Target: bacterial small ribosomal subunit protein bS18 (residues unprefixed): MRRKMMRRPRRIIRIKDCPYCKNLIEPDYKEVDNLKHYISERGKILPKSLSGICQKHQLRLTKSIKQARYLALLPFLVRPS

Starting antibody Fv (heavy chain H:, light chain L:, each numbered sequentially): VH: QVQLVQSGAEVKKPGSSVKVSCKASGGDVNRSFISWVRQAPGQGLEWMGWIRDYYDRSNYAQKFQGRVIITADESSNTAYMELNSLKSEDTAVYYCAKQKYDFFYNPSGHVTHYLDIWGQGTMVTVSS VL: DIVLTQTPLSLPVSLGDQASISCRSSQSVEDSDGYSNLHWYLQKPGQSPKLLIYKVSERASGVPDRFSGSGSGTDFTLKISRVEAEDLGVYFCSQELARNRFTFGAGTKLELK

In silico complex, binder last:
């Protein structure tokens, strides 16, 4: 039951507790599974009001997602023999 | 992908210090949590501490507080663990390990860490 | 710190046996979202430890499905449905709940009879 917190209302009160700041972590383009958490089903980056990410980390997250997509497209389009 | 290569075995006298190196390739030490874990002969694993170099933060297990210093050098992509005032009980294999973390869950702020990539280990023998 | 107690400390088996290893924590390892931060490592003879299972039941990359983890709260179990020679070694449970601070169980040695 607790595992069904997806699709919560967009007004999440905890937006001030940035998980990157709190945990001493940074967005990393190589950690694609962690980045997917902040991308909608249609591929759009979630706004910080939904994710709770501070302004600084929102900018870094956006950059990392763009880098990951660019590099993933290149490796997937050029298949290893 | 990421590899951690540690410095060679060392033999030390009681009361001296040892500094073990852990060089990364395929990843950045500065951008990682690097933990140090030791294992005495025939014994289990004992976590010593970690460094989060990007934030200039470290965290040490209470048992080692005051004797261990964990550092990193971004230019050489190398982490170091220095253990001072060595005793015979400090005879062990010392491992560095890169942490991986997972926070697929909501922004409650929880982050799960586990030790993903391990170095090959460095035997440190303390004998008189 | 959270203490992890493993039983048994030594587990003699024949190849093909089912094996079961227990890990008990001195206090809950659940986070605020209800997920348990309990992991398993395997150290084969002469090797570094390797991640086997994370977050109770998630197999690390390349880990065969004969390994399964379960449990909640303070009681956790690792099972091997059919032991193979490559499975021999020492199994450690681990947790890191409070401020990314790791503790390990004492280990369970899986060995041939």
């Amino acid at each position: 039951m607790r595992r069904k917190m997806m699709r919560r209302p967009r007004r999440i009160i905890r937006i001030k507790d940035c998980p990157y700041c709190k945990n001493l972590i940074e967005p990393d383009y190589k950690e694609v599974d962690n980045l997917k958490h902040y991308i909608s089903e249609r591929g759009k980056i979630l706004p910080k009001s939904l994710s709770g990410i501070c302004q600084k980390h929102q900018l870094r997250l956006t950059k990392s997602i763009k880098q990951a997509r660019y590099l993933a497209l290149l490796p997937f389009l050029v298949r290893p023999s | 992908q990421v590899q951690l290569v540690q410095s060679g075995a060392e033999v030390k006298k009681p009361g001296s210090s040892v500094k073990v190196s852990c060089k990364a390739s395929g990843g950045d030490v500065n951008r990682s949590f690097i933990s140090w874990v030791r294992q005495a002969p025939g014994q289990g694993l004992e976590w010593m501490g970690w460094i989060r170099d990007y934030y200039d933060r470290s965290n040490y297990a209470q048992k080692f507080q005051g004797r261990v210093i964990i550092t990193a050098d971004e230019s050489s992509n190398t982490a170091y663990m220095e253990l001072n005032s060595l005793k015979s009980e400090d005879t062990a294999v010392y491992y560095c390990a890169k942490q991986k973390y997972d926070f697929f869950y909501n922004p409650s702020g929880h982050v799960t860490h586990y030790l993903d990539i391990w170095g090959q280990g460095t035997m440190v023998t303390v004998s008189s | 710190d959270i203490v992890l107690t493993q039983t048994p400390l030594s587990l003699p088996v024949s190849l093909g046996d089912q094996a079961s290893i227990s890990c008990r924590s001195s206090q809950s390892v659940e986070d605020s979202d209800g997920y348990s931060n309990l992991h398993w490592y395997l150290q084969k003879p002469g090797q570094s430890p390797k991640l086997l299972i994370y977050k109770v039941s998630e197999r690390a990359s390349g880990v065969p499905d004969r390994f399964s983890g379960s449990g909640s709260g303070t009681d956790f179990t690792l099972k091997i449905s059919r032991v193979e020679a490559e499975d021999l070694g020492v199994y450690f449970c681990s947790q890191e709940l409070a401020r990314n601070r790791f503790t390990f169980g004492a280990g369970t040695k899986l060995e041939l009879k």

All structures and outcomes described here came from computational prediction, not from experiment.

## Candidate 1: L:D33N

L:D33, in CDR-L1, only grazed target R3. With its charge removed, the candidate was expected to bind about as well as the starting design, which remained the incumbent. The pose moved and L:N33 found no stable partner, suggesting that the aspartate had contributed little.

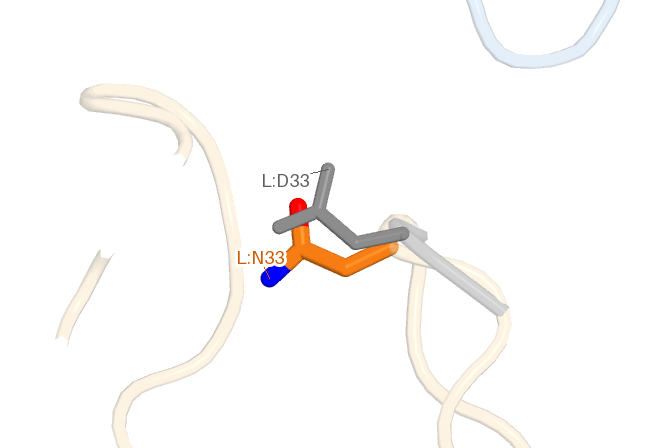
L:D33N, with no target residue near enough to draw; close-ups show old side chains gray, new ones orange and target residues blue. Each close-up shows one of several predicted models, with close polar atoms joined by dashes; some don't hold up in repeat predictions, and the text doesn't count them.

## Candidate 2: H:G109N

H:G109, in CDR-H3, hydrogen-bonded to N23 through its backbone. The asparagine variant was expected to be a stronger binder and became the incumbent. In an adjusted pose, H:N109 lay against P19 and hydrogen-bonded to the S51 backbone. H:F103 gained contact with H37 and H:V111 with I25, although H:R52 lost its packing against L24. A small amide probably gave the loop an anchor that glycine could not supply.

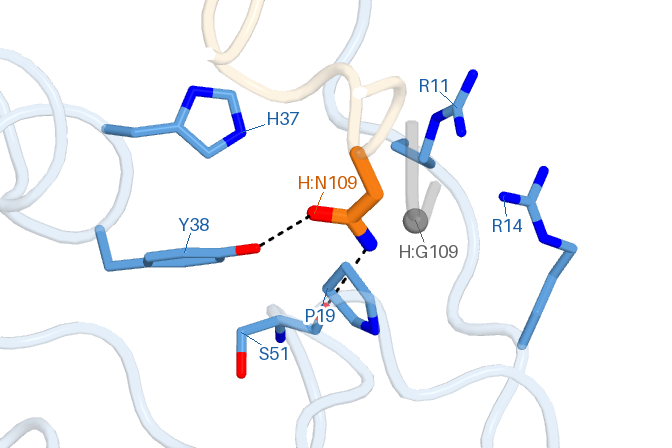
H:G109N with target R11, R14, P19, H37, Y38 and S51.

## Candidate 3: H:F33Q+H:F103L

H:F33, in CDR-H1, rested against L24, while H:F103 sat among P19, Y20, N34, H37 and Y38. Replacing both rings was expected to give a weaker binder. H:Q33 hydrogen-bonded to the L24 backbone, and H:L103 kept most of its neighbors but lost P19. As the pose moved, H:Y54 reached R60, but H:N109 released S51. The new polar contacts apparently did not repay the losses, though neither substitution could be blamed alone.

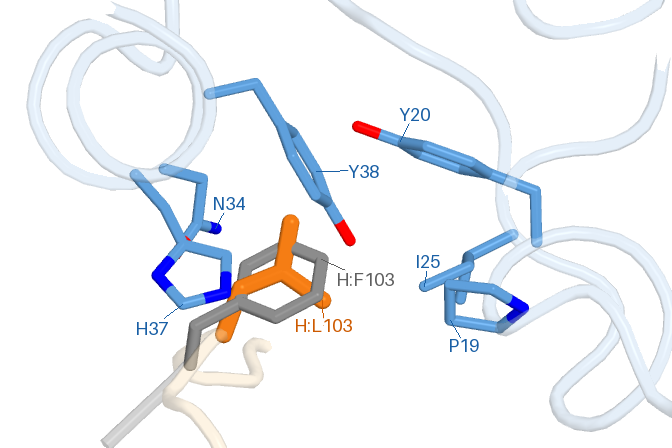
H:F103L with target P19, Y20, I25, N34, H37 and Y38.

## Candidate 4: H:F33T+L:Y35F

This candidate changed H:F33, beside L24, and L:Y35, a CDR-L1 residue with no lasting target contact. It was expected to be a weaker binder than the incumbent. Neither new residue engaged the target. The pose changed, H:R52 traded its backbone partner L24 for N23, and H:N109 lost S51. Threonine may have been too small and polar to support L24, although the light-chain change could also have mattered.

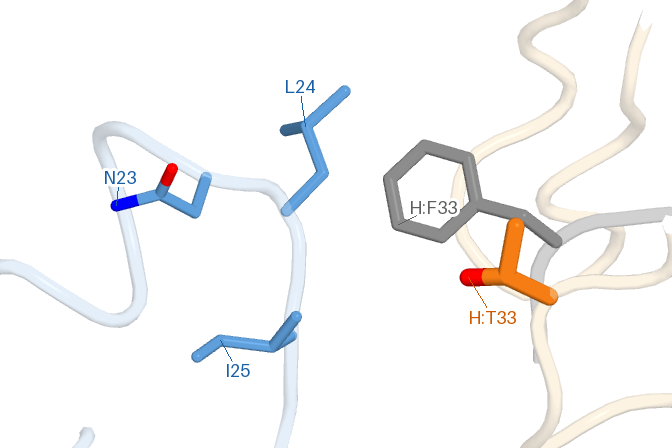
H:F33T with target N23, L24 and I25.

## Candidate 5: H:Y55H

H:Y55, in CDR-H2, lay against L24 and E26 and hydrogen-bonded to both E26 and the I25 backbone. Histidine here was expected to make a much weaker binder. H:H55 held none of these contacts, and H:Y54 also lost E26, a loss that a new salt bridge from H:R52 to E26 did not offset. The shorter ring probably could not reproduce tyrosine's combination of a broad face and a far-reaching hydroxyl.

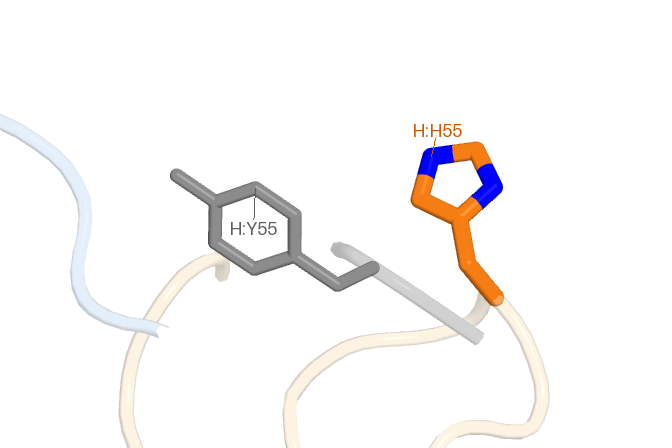
H:Y55H, with no target residue near enough to draw.

## Candidate 6: H:Y54H+H:F103L

H:Y54 leaned on E26, and H:F103 occupied the patch around Y20 and Y38. The pair of substitutions yielded what was expected to be a weaker binder. H:H54 only skimmed E26, while H:L103 lost Y20 but made a backbone hydrogen bond to N34. Leucine had again covered the patch incompletely, hinting that a larger ring suited it, but either change could have been responsible.

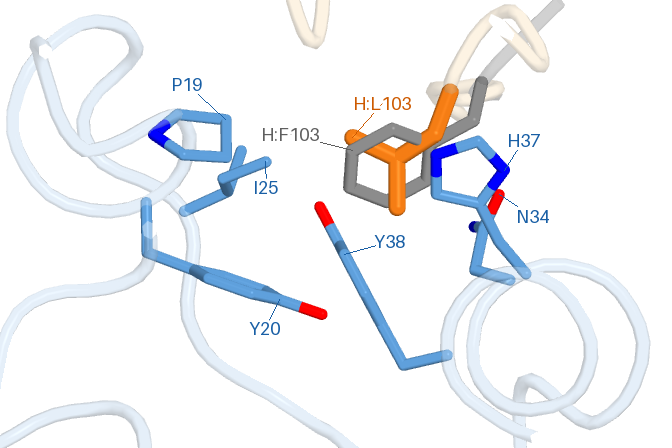
H:F103L with target P19, Y20, I25, N34, H37 and Y38.

## Candidate 7: H:N109G+H:H113Q

H:N109 engaged P19 and S51, whereas H:H113, later in CDR-H3, merely brushed N23 and I25. The candidate was expected to be a weaker binder. The loop returned to its starting backbone bonds, H:G109 to N23 and H:S108 to K22, and H:Q113 remained marginal. Undoing the earlier asparagine gain was the simplest explanation.

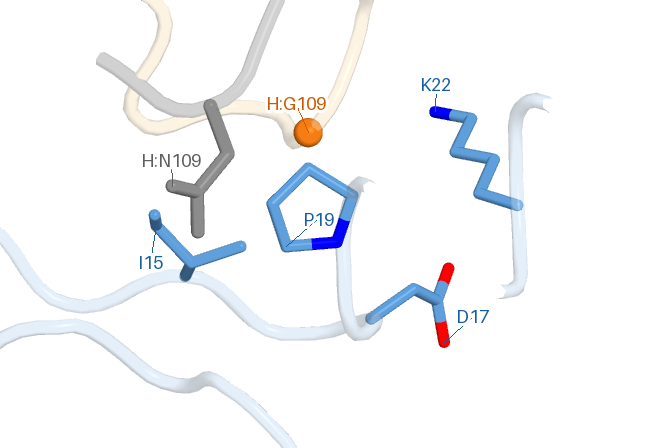
H:N109G with target I15, D17, P19 and K22.

## Candidate 8: H:F33L+H:Y101R

H:F33 contacted L24. H:Y101, in CDR-H3, nestled against I25 and N34, hydrogen-bonding to the E26 backbone and, through its own backbone, to N34. A much weaker binder was expected from this combination. The complex could not be modelled reliably, so no new contacts could be assigned. Losing the well-connected tyrosine was a plausible cause, though it was not isolated.

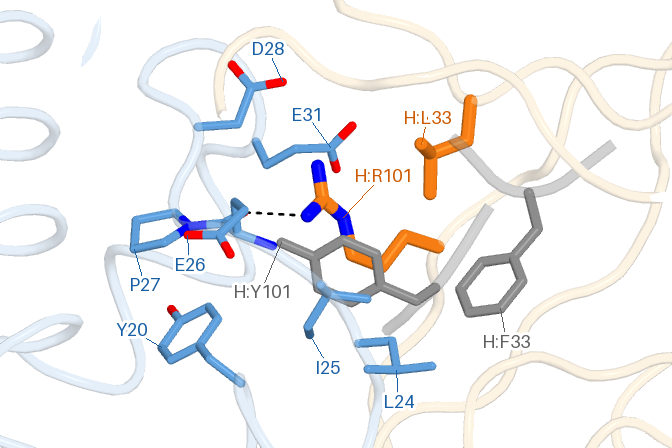
H:Y101R+H:F33L with target Y20, L24, I25, E26, P27, D28 and E31.

## Candidate 9: H:R52S+H:H113Q

H:R52, in CDR-H2, hydrogen-bonded to the L24 backbone, and H:H113 lay at the fringe of N23 and I25. This candidate was expected to be a much weaker binder. In a displaced pose, H:S52 scarcely reached L24, while H:Q113 kept the same faint contacts as histidine. Serine was probably too short to make the hydrogen bond.

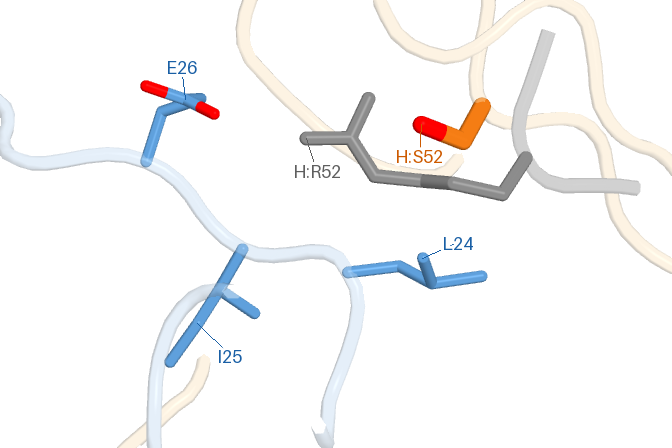
H:R52S with target L24, I25 and E26.

## Candidate 10: H:R52G

Here the side chain that bonded to the L24 backbone was removed with no accompanying change. The result was expected to be a much weaker binder, and no trustworthy arrangement of the complex emerged. Position 52 thus seemed to need a side chain able to reach that backbone, although glycine might also have loosened CDR-H2.

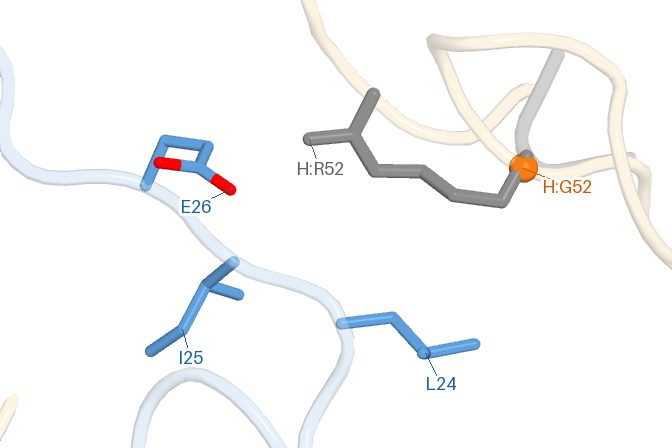
H:R52G laid onto the earlier pose, with target L24, I25 and E26.

## Candidate 11: H:Y101R+L:Y35F

H:Y101 linked I25, E26 and N34, while L:Y35 had no consistent target partner. Together, the substitutions were expected to produce a much weaker binder. The binding geometry was too uncertain to interpret. H:Y101R was the common factor with candidate 8, suggesting that a flexible cation could not replace the ring against I25, even with acidic residues nearby.

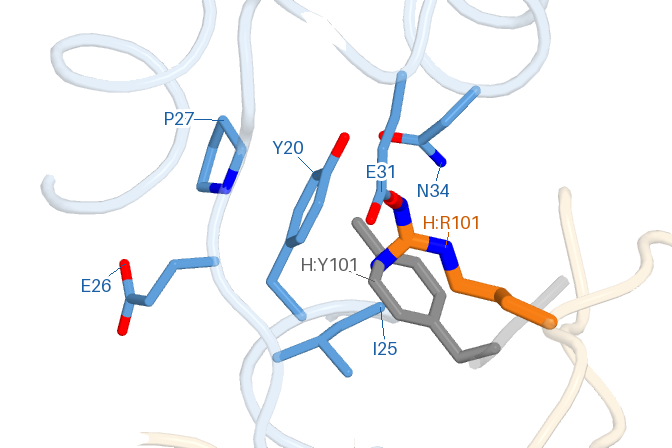
H:Y101R with target Y20, I25, E26, P27, E31 and N34.

## Candidate 12: H:N109I+L:D33Y

H:N109 touched P19 and bonded to the S51 backbone, while L:D33 made no steady contact in the incumbent. The candidate was expected to be a weaker binder. Neither replacement settled against the target, and H:F103 lost P19. Isoleucine has no side-chain hydrogen-bonding group, so position 109 probably called for polarity as well as size, though L:D33Y was not tested separately.

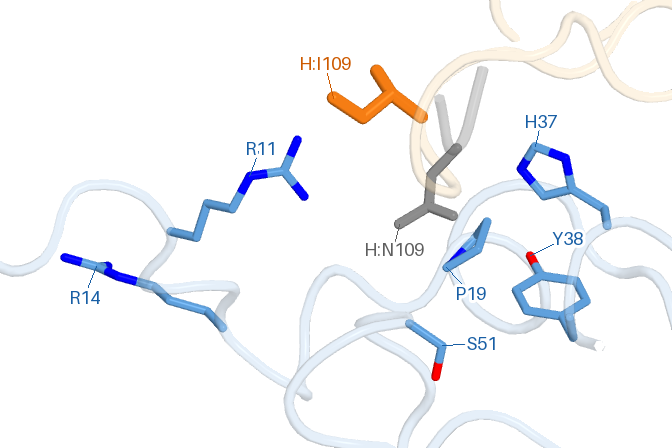
H:N109I with target R11, R14, P19, H37, Y38 and S51.

## Candidate 13: H:F33I+H:D102S

H:F33 supported L24, and H:D102, in CDR-H3, lightly touched N34. A weaker binder was again expected. H:I33 only grazed N23 and L24, and H:S102 stayed peripheral. The pose moved, bringing H:W50 against L24 but breaking the bond from H:Y55 to the I25 backbone. That disturbance may have contributed, but the two substitutions could not be separated.

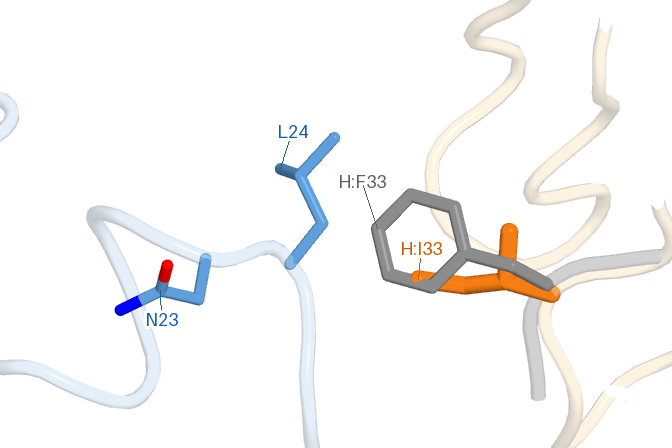
H:F33I with target N23 and L24.

## Candidate 14: H:R52N+H:D102S

H:R52 supplied the hydrogen bond to the L24 backbone, and H:D102 sat at the edge of N34. This candidate was expected to be a stronger binder, and both substitutions passed into the new incumbent. H:N52 preserved the bond, H:S102 still only brushed N34, and H:K100 gained a salt bridge to E31. A compact amide apparently did what serine and glycine could not. Removing the aspartate may have freed H:K100 to pair with the target, but neither substitution could take sole credit.

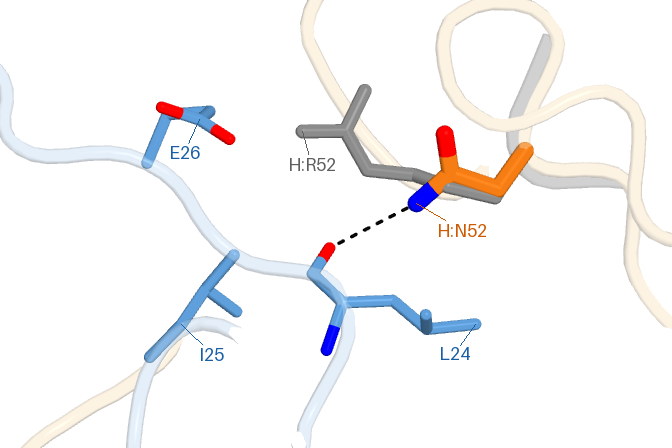
H:R52N with target L24, I25 and E26.

## Candidate 15: L:E30V

L:E30, in CDR-L1, had no persistent contact with the target. The valine variant was expected to be neither a stronger nor a weaker binder, and the incumbent stood. L:V30 was equally unengaged, which probably explained why so different a side chain mattered so little.

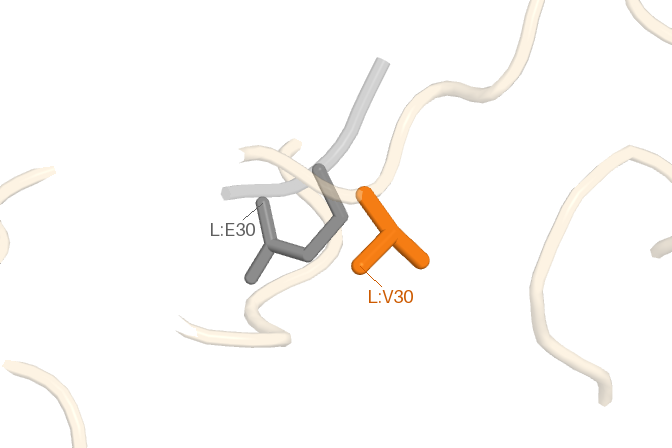
L:E30V, with no target residue near enough to draw.

## Candidate 16: H:F33I

H:F33 still rested against L24 in the new incumbent. With isoleucine there, expected binding was essentially unchanged, and the substitution was not retained. H:I33 made only slight contact with L24, the pose moved, and H:Y55 again lost its bond to I25. The contacts did not explain why this was tolerated here when candidate 13 had fared worse, but the ring was evidently dispensable in this background.

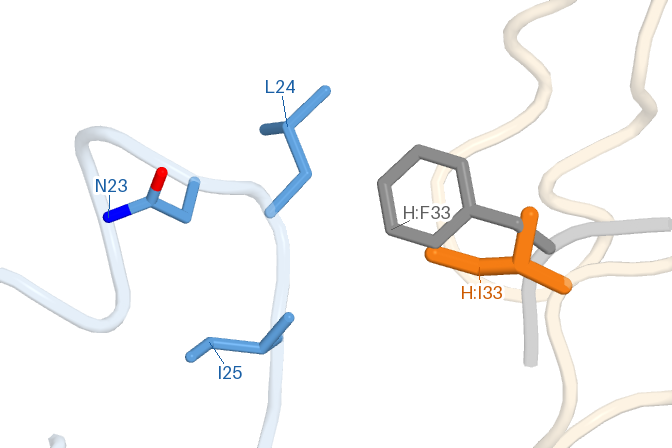
H:F33I with target N23, L24 and I25.

## Candidate 17: H:R57K+H:S108G

H:R57, in CDR-H2, lay along L24, and the backbone of H:S108, in CDR-H3, hydrogen-bonded to H37. The candidate was expected to be a comparable binder and did not displace the incumbent. Both contacts survived, probably because lysine offered a similar aliphatic stem and the backbone bond needed no side chain.

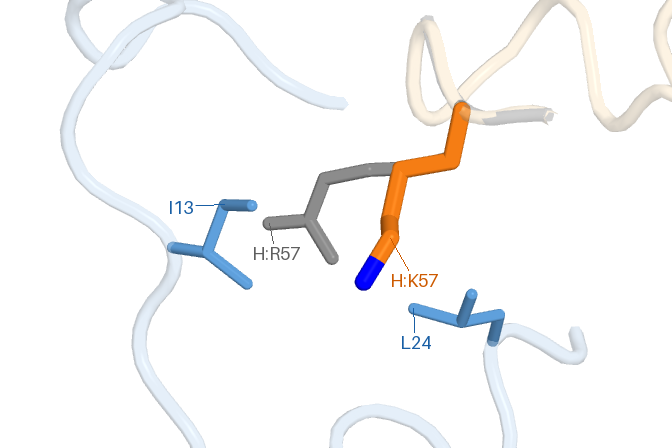
H:R57K with target I13 and L24.

## What the predictions favored

Candidate 14 was the best design overall, carrying H:R52N+H:D102S+H:G109N. It was expected to be a much stronger binder than the starting design, although its interface was predicted with only moderate confidence.

Final sequence: VH: QVQLVQSGAEVKKPGSSVKVSCKASGGDVNRSFISWVRQAPGQGLEWMGWINDYYDRSNYAQKFQGRVIITADESSNTAYMELNSLKSEDTAVYYCAKQKYSFFYNPSNHVTHYLDIWGQGTMVTVSS VL: DIVLTQTPLSLPVSLGDQASISCRSSQSVEDSDGYSNLHWYLQKPGQSPKLLIYKVSERASGVPDRFSGSGSGTDFTLKISRVEAEDLGVYFCSQELARNRFTFGAGTKLELK

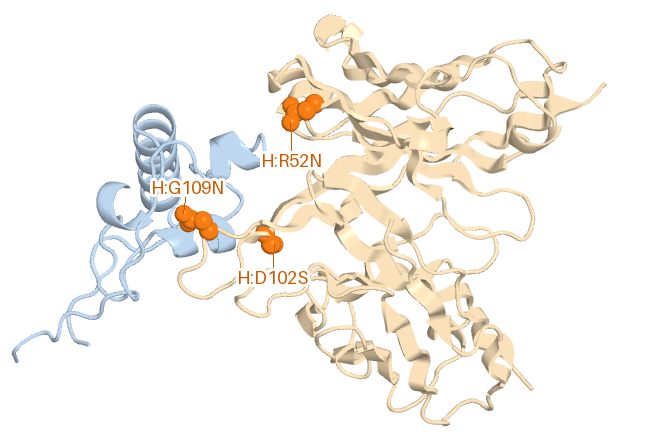
The final complex, with the target pale blue, the binder pale orange and side chains that differ from the start as orange spheres.

The predictions favored a heavy-chain grip on two regions. Along the target's L24–E26 loop, they favored side chains that bonded to its backbone: asparagine at H:52 and tyrosines at H:55 and H:101, whose rings also covered L24 and I25, respectively. H:Y54 flanked E26, H:K100 paired with E31, and a sizeable nonpolar residue at H:33 or a long stem at H:57 suited L24. On the helical surface around P19, Y20, N34, H37 and Y38, they favored phenylalanine at H:103 and asparagine at H:109, which in the final model bonded to Y38 as well as the S51 backbone.

The clearest things to avoid were histidine at H:55 and glycine at H:52. Combinations containing serine at H:52 or arginine at H:101 were also strongly disfavored, and those that removed the H:103 ring or the H:109 amide less severely so. Isolated changes in CDR-L1 offered no predicted gain.